Side-chain substitutions in an antibody Fv against ribonuclease H

The target was ribonuclease H, an enzyme that cuts the RNA strand of RNA-DNA hybrids. The site was a largely helical, lysine-rich surface bordered by loops and strands.

Target sequence: MKKVSIYTDGACSGNPGDGGWGAILIYGNHEKEVSGFEKDTTNNRMELVAAINALKMLKEPCEVDLYSDSAYLVNGFLQNWVEKWKKNGWKTSNKEEVKNMELWQELDRLSNIHKIRWIKVKGHSDNEYNNRCDKLATDEIKKNSKK

Starting Fv: VH: EVQLQQSGAELVKPGASVKLSCTASGFTFTYSAIHWVKQRPEQGLEWIGRIIIRNGDTKYDPKFQGKATITADTSSNTAYLQLSSLTSEDTAVYYCARMDDFDYWGQGTTLTVSS VL: DIVLTQSQKFMSTSVGDRVSVTCKASQNVNIFLAWYQQKPGQSPKALIYSVSIRHSGVPDRFTGSGSGTDFTLTISNVQSEDLAEYFCQQFNIDLYTFGGGTKLEIK

The two are predicted to dock like this:
């Protein structure tokens, strides 16, 4: 399987508000940037969307190191939230539907195709790739807001 | 090289069931998704559903819920499409395809439902 | 569900021409829009992935563009072997759907 490093980041001008997402995929010496815009969204939704859309760029099964500054995204897998939700029918402790359930289900699907290591990074730090993803996301908001 | 080899043409009677096969080679079958697509000349291409091989999870277009059953056998690297209670509307070419981008397609299996 | 509309069912062109096949989605599909070529008697063949990325072996004269809901496959310098039906397909999060197809005829 090919080894790929992926950096993702989401941004939102409010909660809810205009959102952007950005990702950088790295394979050997090759880099690919991808980004997008979404109206009436949240920061947590954009973090999940960034990871989903980056993983969907992979044409074949890969070993993936996925870097994100989102505790929400990363803990879904590192704290086994997704596994627990699958066992309990996607319900919270209050028996309500898990927020962003369809996005979590898509991430679960992708994690059963690719071998993913989820890696938490510190946001707005000296990590150049994470900072580039943040710029991709915020630039999408600037480009597409009020249109 | 990646290949998806489909089973041969079928001629079946209304009311019967049929099981079509799609055998994979040239990639790690366990780390994949196999999709099934129906094609009729006037209806174009219709997505039936897919299976995630590693865990057996399936998803179907609502139009095929109850009609189609997708399974897989990892020991033979084969995915299956079973179609039940066949009618003339099931007469079509059926394709299997790999992954969300459908980067590789099988050659197709012609199913004819005729009394 | 997401409906993909290819408004022209048939297009006719000549070798050397430039032709554009359009696809409109009923909802935003982000960048997850693909194009397939199906020659008579053959299974579909992947052309374009994620709007604009050519699959391996696809000639440079095939280009994809668009975003959100409006997408275009452009064939420049059309060749006789480009006689085929062209389908768009969305593979965003929910159910997958295909456009109705556009048959390209070469004079």
């Amino acid at each position: 399987m090919k080894k790929v490093s992926i950096y993702t980041d989401g941004a939102c001008s409010g909660n809810p508000g205009d959102g952007g997402w950005g990702a950088i995929l790295i394979y050997g010496n090759h880099e690919k940037e991808v980004s997008g815009f979404e109206k009436d969204t949240t920061n947590n939704r954009m973090e999940l969307v960034a990871a989903i859309n980056a993983l969907k760029m992979l044409k074949e099964p890969c070993e993936v190191d996925l870097y994100s500054d989102s505790a929400y995204l990363v803990n879904g897998f590192l704290q086994n939230w997704v596994e627990k939700w699958k066992k309990n029918g996607w319900k919270t402790s209050n028996k309500e539907e898990v927020k962003n359930m369809e996005l979590w289900q898509e991430l679960d699907r992708l994690s059963n195709i690719h071998k993913i290591r989820w890696i938490k990074v510190k946001g707005h730090s000296d990590n150049e790739y994470n900072n580039r993803c943040d710029k991709l996301a915020t630039d999408e908001i600037k480009k597409n807001s009020k249109k | 090289e990646v290949q998806l080899q489909q089973s041969g043409a079928e001629l079946v009677k209304p009311g019967a069931s049929v099981k079509l096969s799609c055998t994979a080679s040239g990639f790690t079958f366990t780390y994949s998704a196999i999709h099934w697509v129906k094609q009729r000349p006037e209806q174009g291409l219709e997505w039936i559903g897919r299976i995630i091989i590693r865990n057996g999870d399936t998803k179907y277009d609502p139009k095929f819920q109850g009609k189609a059953t997708i399974t897989a056998d990892t020991s033979s690297n084969t995915a299956y499409l079973q179609l039940s209670s066949l009618t003339s509307e099931d007469t079509a070419v059926y394709y299997c395809a790999r992954m969300d981008d459908f980067d590789y397609w099988g050659q197709g299996t012609t199913l004819t439902v005729s009394s | 569900d997401i409906v993909l509309t290819q408004s022209q069912k048939f297009m006719s062109t000549s070798v050397g021409d430039r032709v554009s096949v359009t696809c409109k989605a009923s909802q935003n599909v982000n960048i997850f829009l693909a194009w397939y070529q199906q020659k008579p008697g053959q299974s579909p063949k992947a052309l374009i992935y994620s709007v604009s990325i050519r699959h391996s072996g696809v000639p440079d004269r095939f280009t994809g563009s668009g975003s959100g809901t409006d997408f275009t496959l452009t064939i420049s310098n059309v060749q006789s072997e480009d006689l085929a039906e062209y389908f768009c397909q969305q593979f965003n999060i929910d159910l997958y759907t295909f456009g109705g197809g556009t048959k390209l005829e070469i004079k």

All structures and binding outcomes here were computed, not measured. Numbering runs sequentially along each chain, with no antibody scheme. Each variant was built on, and compared with, the best design so far, called the template.

The first variant put methionine in place of heavy-chain Tyr31, which lay against the target's Met1, Pro61 and Lys115, and glutamine in place of heavy-chain Asp100, which formed a salt bridge with target Arg109 near Glu106. The predicted interaction lost a great deal of strength, and no reliable pose emerged. Losing the ring, the charge or both may have been responsible.

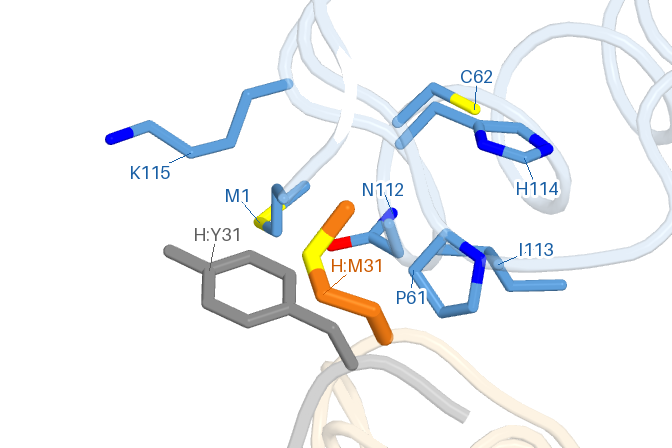
Methionine at heavy-chain 31, overlaid on the template's pose near target Met1, Pro61 and Lys115, with the old side chain gray, the new orange and the target blue. The close-ups each come from a single predicted structure, whose polar contacts are dashed; some don't hold up in repeat predictions, and the text doesn't count them.

Next came isoleucine in place of heavy-chain Tyr31 and glutamate in place of Asp100, at the same contacts. The modelled hold was looser and the pose uncertain. Glutamate kept the charge, so its extra length or isoleucine's shorter reach may have mattered.

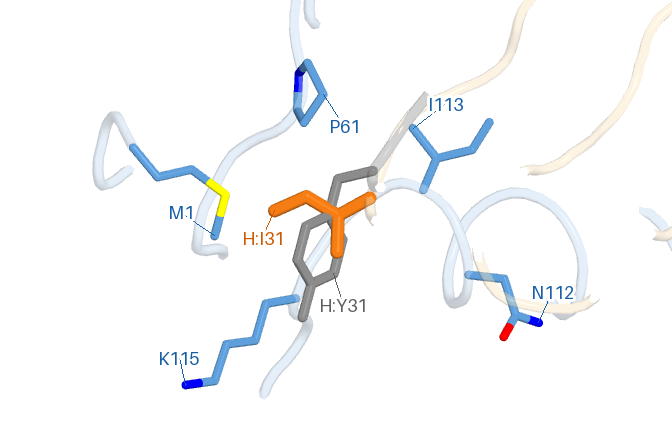
Isoleucine at heavy-chain 31, with target Met1, Pro61 and Lys115.

Histidine in place of heavy-chain Asp100, Arg109's partner, was paired with tryptophan in place of light-chain Phe32, which rested on target Asn53 and Lys56. The model expected greatly diminished binding and could not place the Fv with confidence. A missing salt bridge or an oversized ring could explain that.

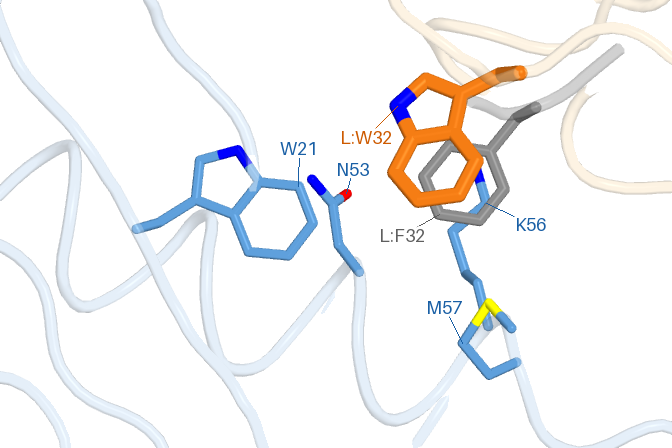
Tryptophan at light-chain 32, overlaid on the template's pose near target Asn53 and Lys56.

In the heavy chain, phenylalanine went in place of Asn55, which touched target Asn112, and isoleucine in place of Met99, which met Glu60, Pro61 and Ile113. The computed interaction was far weaker, with no dependable pose. Both newcomers were less flexible or bulkier and may have fitted poorly.

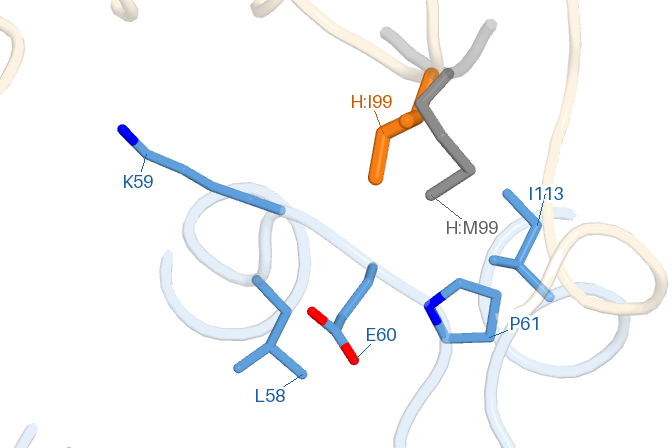
Isoleucine at heavy-chain 99, with target Glu60, Pro61 and Ile113.

Light-chain Tyr49 hydrogen-bonded to the backbone of target Lys56 and lay against Met57 and Lys59, while neighboring Ser50 touched Met57. Phenylalanine in place of Tyr49 and glutamine in place of Ser50 left the predicted hold much looser and the pose unresolved. Removing the tyrosine hydroxyl or crowding Met57 were plausible causes.

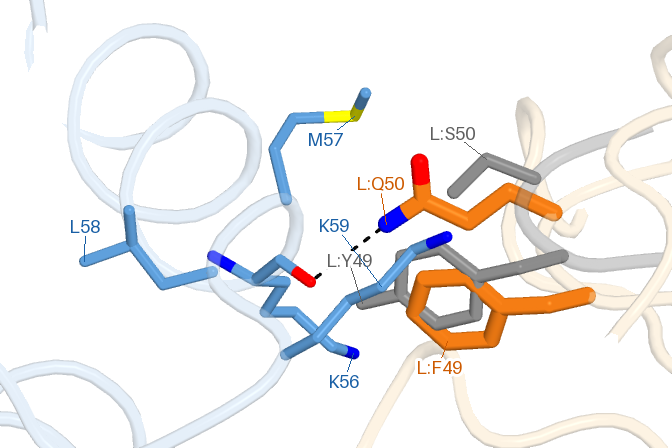
Phenylalanine at light-chain 49 and glutamine at 50, with target Lys56, Met57 and Lys59.

Phenylalanine in place of light-chain Tyr49 was tried again, with tyrosine in place of light-chain Phe32, the ring on Asn53 and Lys56. Expected binding fell sharply, again without a trustworthy pose. The shared substitution cast suspicion on Phe49, though it was never tested alone.

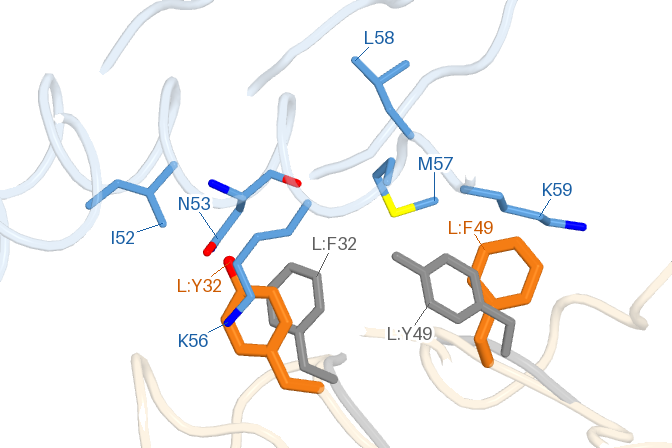
Tyrosine at light-chain 32 and phenylalanine at 49, overlaid on the template's pose near target Asn53, Lys56 and Met57.

Serine in place of heavy-chain Tyr31 was a single substitution at the patch of Met1, Pro61 and Lys115. The modelled interaction lost much of its strength, and the pose was unreliable. Serine was probably too small to cover that patch.

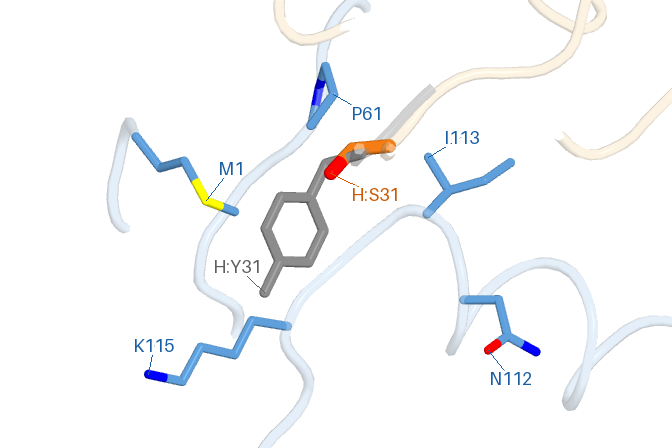
Serine at heavy-chain 31, with target Met1, Pro61 and Lys115.

Isoleucine in place of heavy-chain Tyr31 returned, alongside aspartate in place of light-chain Tyr96, which only grazed target Arg109. The predicted hold was far looser, with no settled pose. An acid near Arg109 might have seemed complementary, but the variant also gave up both aromatic rings.

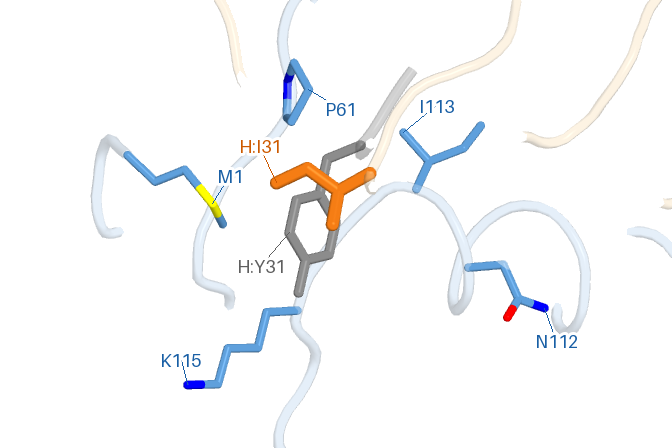
Isoleucine at heavy-chain 31, with target Met1, Pro61, Ile113 and Lys115.

Heavy-chain Arg54 leaned on target Asn112. Given asparagine in place of this arginine, the model expected much poorer binding and found no convincing pose. Length or charge apparently mattered, although that modest contact hardly explained so large an effect.

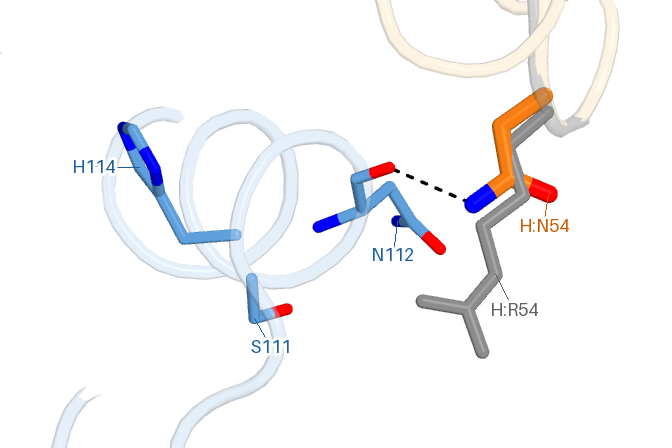
Asparagine at heavy-chain 54, with target Ser111, Asn112 and His114.

Phenylalanine went in place of heavy-chain Asp101, which brushed target Lys59, and tyrosine in place of light-chain Phe91, which packed on Lys56 and hydrogen-bonded to it through its own backbone. The predicted interaction gained strength, and this variant became the template. Phe101 packed against Lys59, plausibly using the lysine's hydrocarbon stem, while Tyr91 kept only the backbone bond. Light-chain Tyr49 lost its hydrogen bond and its Met57 contact, and heavy-chain Ile52 left Ile113. Neither substitution could be credited alone.

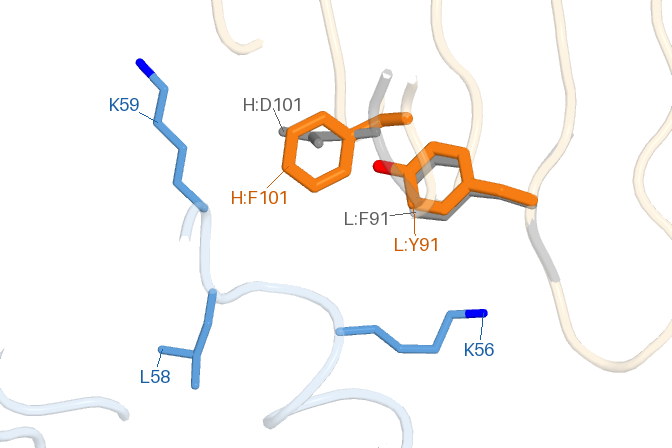
Tyrosine at light-chain 91 and phenylalanine at heavy-chain 101, with target Lys56, Leu58 and Lys59.

The following variant swapped heavy-chain neighbors: phenylalanine in place of Asp100, the bridge to Arg109, and aspartate in place of Phe101, the ring on Lys59. The computed hold was much looser. Phe100 reached target Lys56, Leu110 and Ile113, heavy-chain Arg98 bonded to the Lys59 backbone, and Met99 met Ile113, but Asp101 scarcely reached Lys59. The new contacts apparently could not replace the salt bridge and the lysine packing.

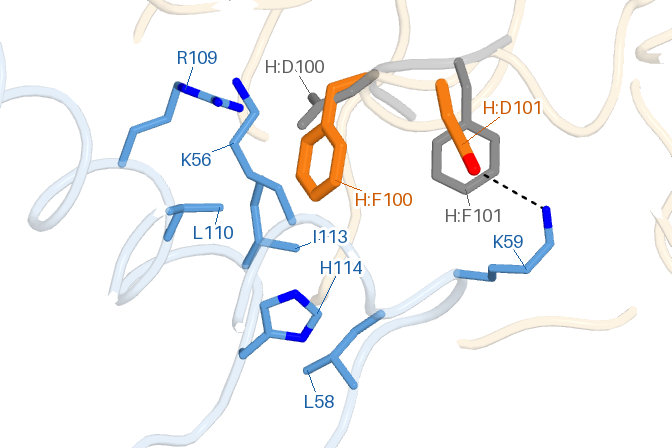
Phenylalanine at heavy-chain 100 and aspartate at 101, with target Lys56, Lys59, Arg109 and Ile113.

Light-chain Tyr49, a framework residue, now packed only on Lys59. With tryptophan in its place, expected binding improved, and the substitution was carried forward. Trp49 spread across target Met57, Leu58 and Lys59. The broader ring probably covered more nonpolar surface, and there was no longer a tyrosine hydrogen bond to sacrifice.

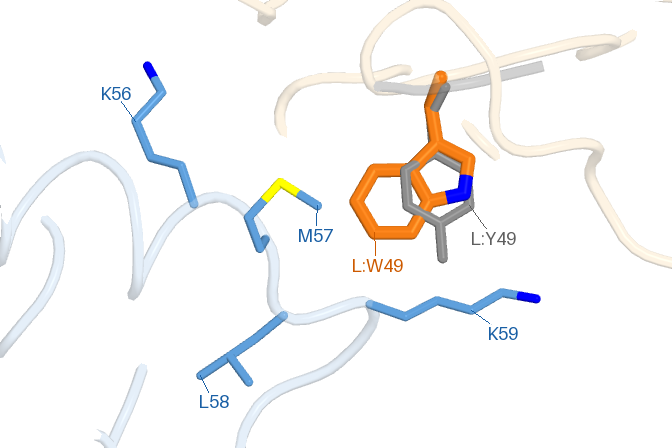
Tryptophan at light-chain 49, with target Met57, Leu58 and Lys59.

At the light-chain rim, methionine went in place of Asn28 and isoleucine in place of Asn30, which skimmed target Phe37 and Asn53 respectively. The modelled interaction weakened greatly, and no firm pose remained. Such faint contacts did not explain the drop, though the asparagines may have supported the loop's shape.

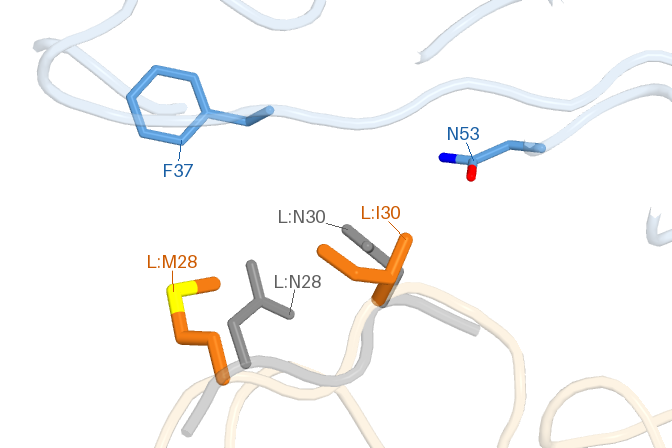
Methionine at light-chain 28 and isoleucine at 30, overlaid on the template's pose near target Phe37 and Asn53.

Also in the light chain, isoleucine went in place of Phe32, on Asn53 and Lys56, and leucine in place of Ile53, which grazed target Lys32 and Met57. The predicted hold was far looser. Leu53 stayed marginal, and Ile32 kept Lys56 but lost Asn53. The pose shifted, separating heavy-chain Asn55 from Asn112, heavy-chain Phe101 from Lys59 and light-chain Ile93 from Glu106. The flat ring may have helped seat the whole Fv.

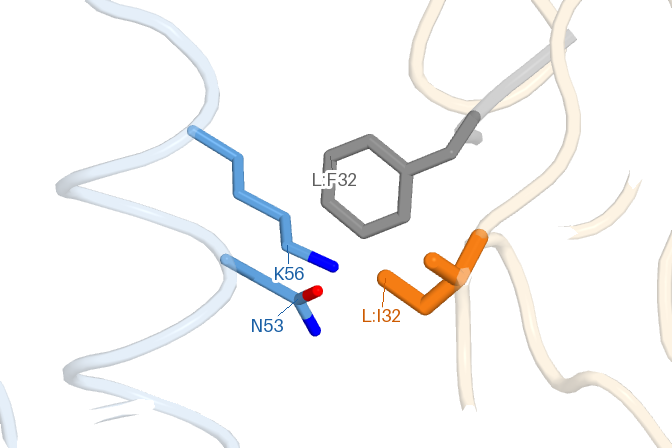
Isoleucine at light-chain 32, with target Asn53 and Lys56.

Arginine in place of heavy-chain Tyr31, still on Met1, Pro61 and Lys115, came with leucine in place of light-chain Ile31, which touched Met57. The model expected improved binding, and both entered the template. Arg31 preserved tyrosine's contacts and added a hydrogen bond to the target's His114 backbone, while Leu31 packed on Val34 instead of Met57. Arginine's long stem and polar tip plausibly suited the patch, but leucine may have contributed too.

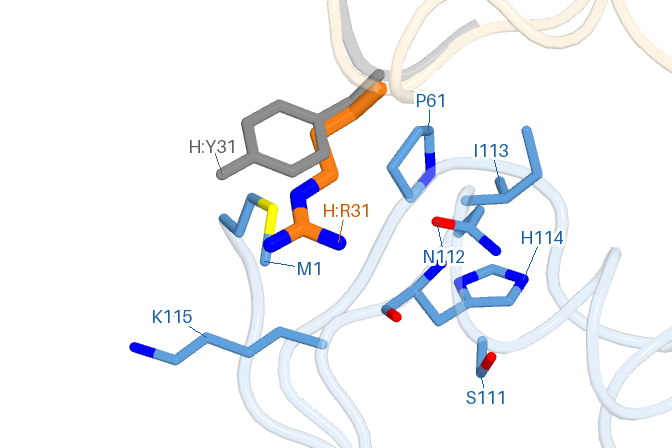
Arginine at heavy-chain 31, with target Met1, Pro61, His114 and Lys115.

Leucine was then put in place of both heavy-chain Ile52, on Arg109, and heavy-chain Phe101, on Lys59. The computed interaction lost strength. Both leucines kept those contacts, Leu52 and Met99 picked up target Ile113, and heavy-chain Arg31 bonded to its backbone, but light-chain Trp49 lost Leu58. Poorer packing around the Lys59 loop may have outweighed the additions.

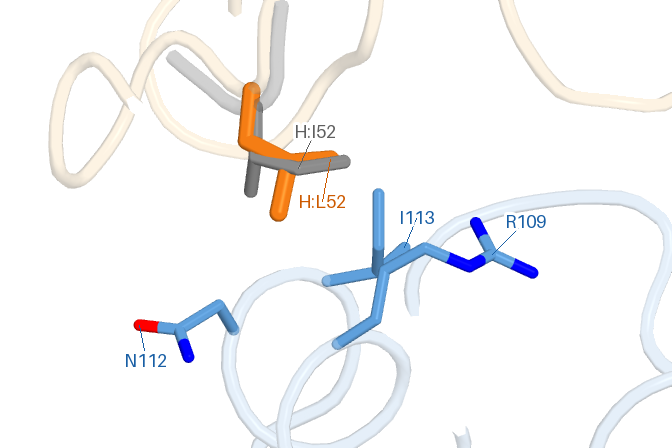
Leucine at heavy-chain 52, with target Arg109, Asn112 and Ile113.

The best design overall carried heavy-chain Arg31 and Phe101 with light-chain Leu31, Trp49 and Tyr91. Its predicted binding was far better than the starting Fv's, with a confidently modelled interface.

Final Fv: VH: EVQLQQSGAELVKPGASVKLSCTASGFTFTRSAIHWVKQRPEQGLEWIGRIIIRNGDTKYDPKFQGKATITADTSSNTAYLQLSSLTSEDTAVYYCARMDFFDYWGQGTTLTVSS VL: DIVLTQSQKFMSTSVGDRVSVTCKASQNVNLFLAWYQQKPGQSPKALIWSVSIRHSGVPDRFTGSGSGTDFTLTISNVQSEDLAEYFCQQYNIDLYTFGGGTKLEIK

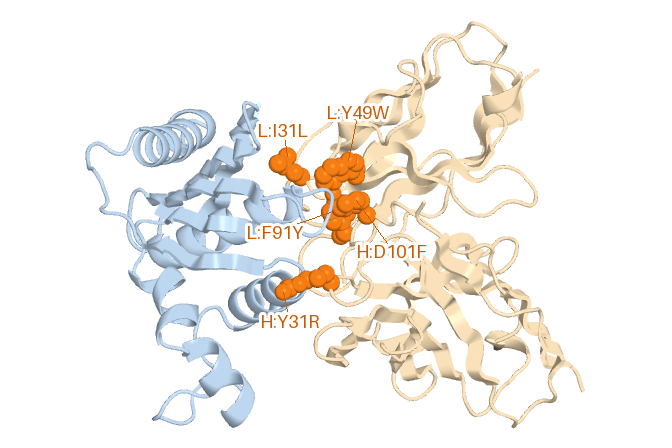
The final complex, with the target pale blue, the Fv pale orange and the side chains that differ from the start as orange spheres.

The predictions favored broad aromatic rings over the target's Met57 to Lys59 stretch, supplied by light-chain Trp49 and heavy-chain Phe101. Target Lys56 was a hub, packing against light-chain Phe32 and hydrogen-bonding to the backbone of light-chain Tyr91 and Asn92. A short acid at heavy-chain 100 bridged both Lys56 and Arg109 in the final model, despite nearby Glu106. At the edges, the predictions favored a long, polar-tipped side chain at heavy-chain 31 for Met1, Pro61 and Lys115, and arginine at heavy-chain 54 against Asn112.

They argued most directly against serine at heavy-chain 31 and asparagine at heavy-chain 54. Less certainly, since these substitutions came in pairs, they disfavored replacing heavy-chain Asp100, Phe101 or light-chain Phe32, and making the light-chain rim asparagines hydrophobic.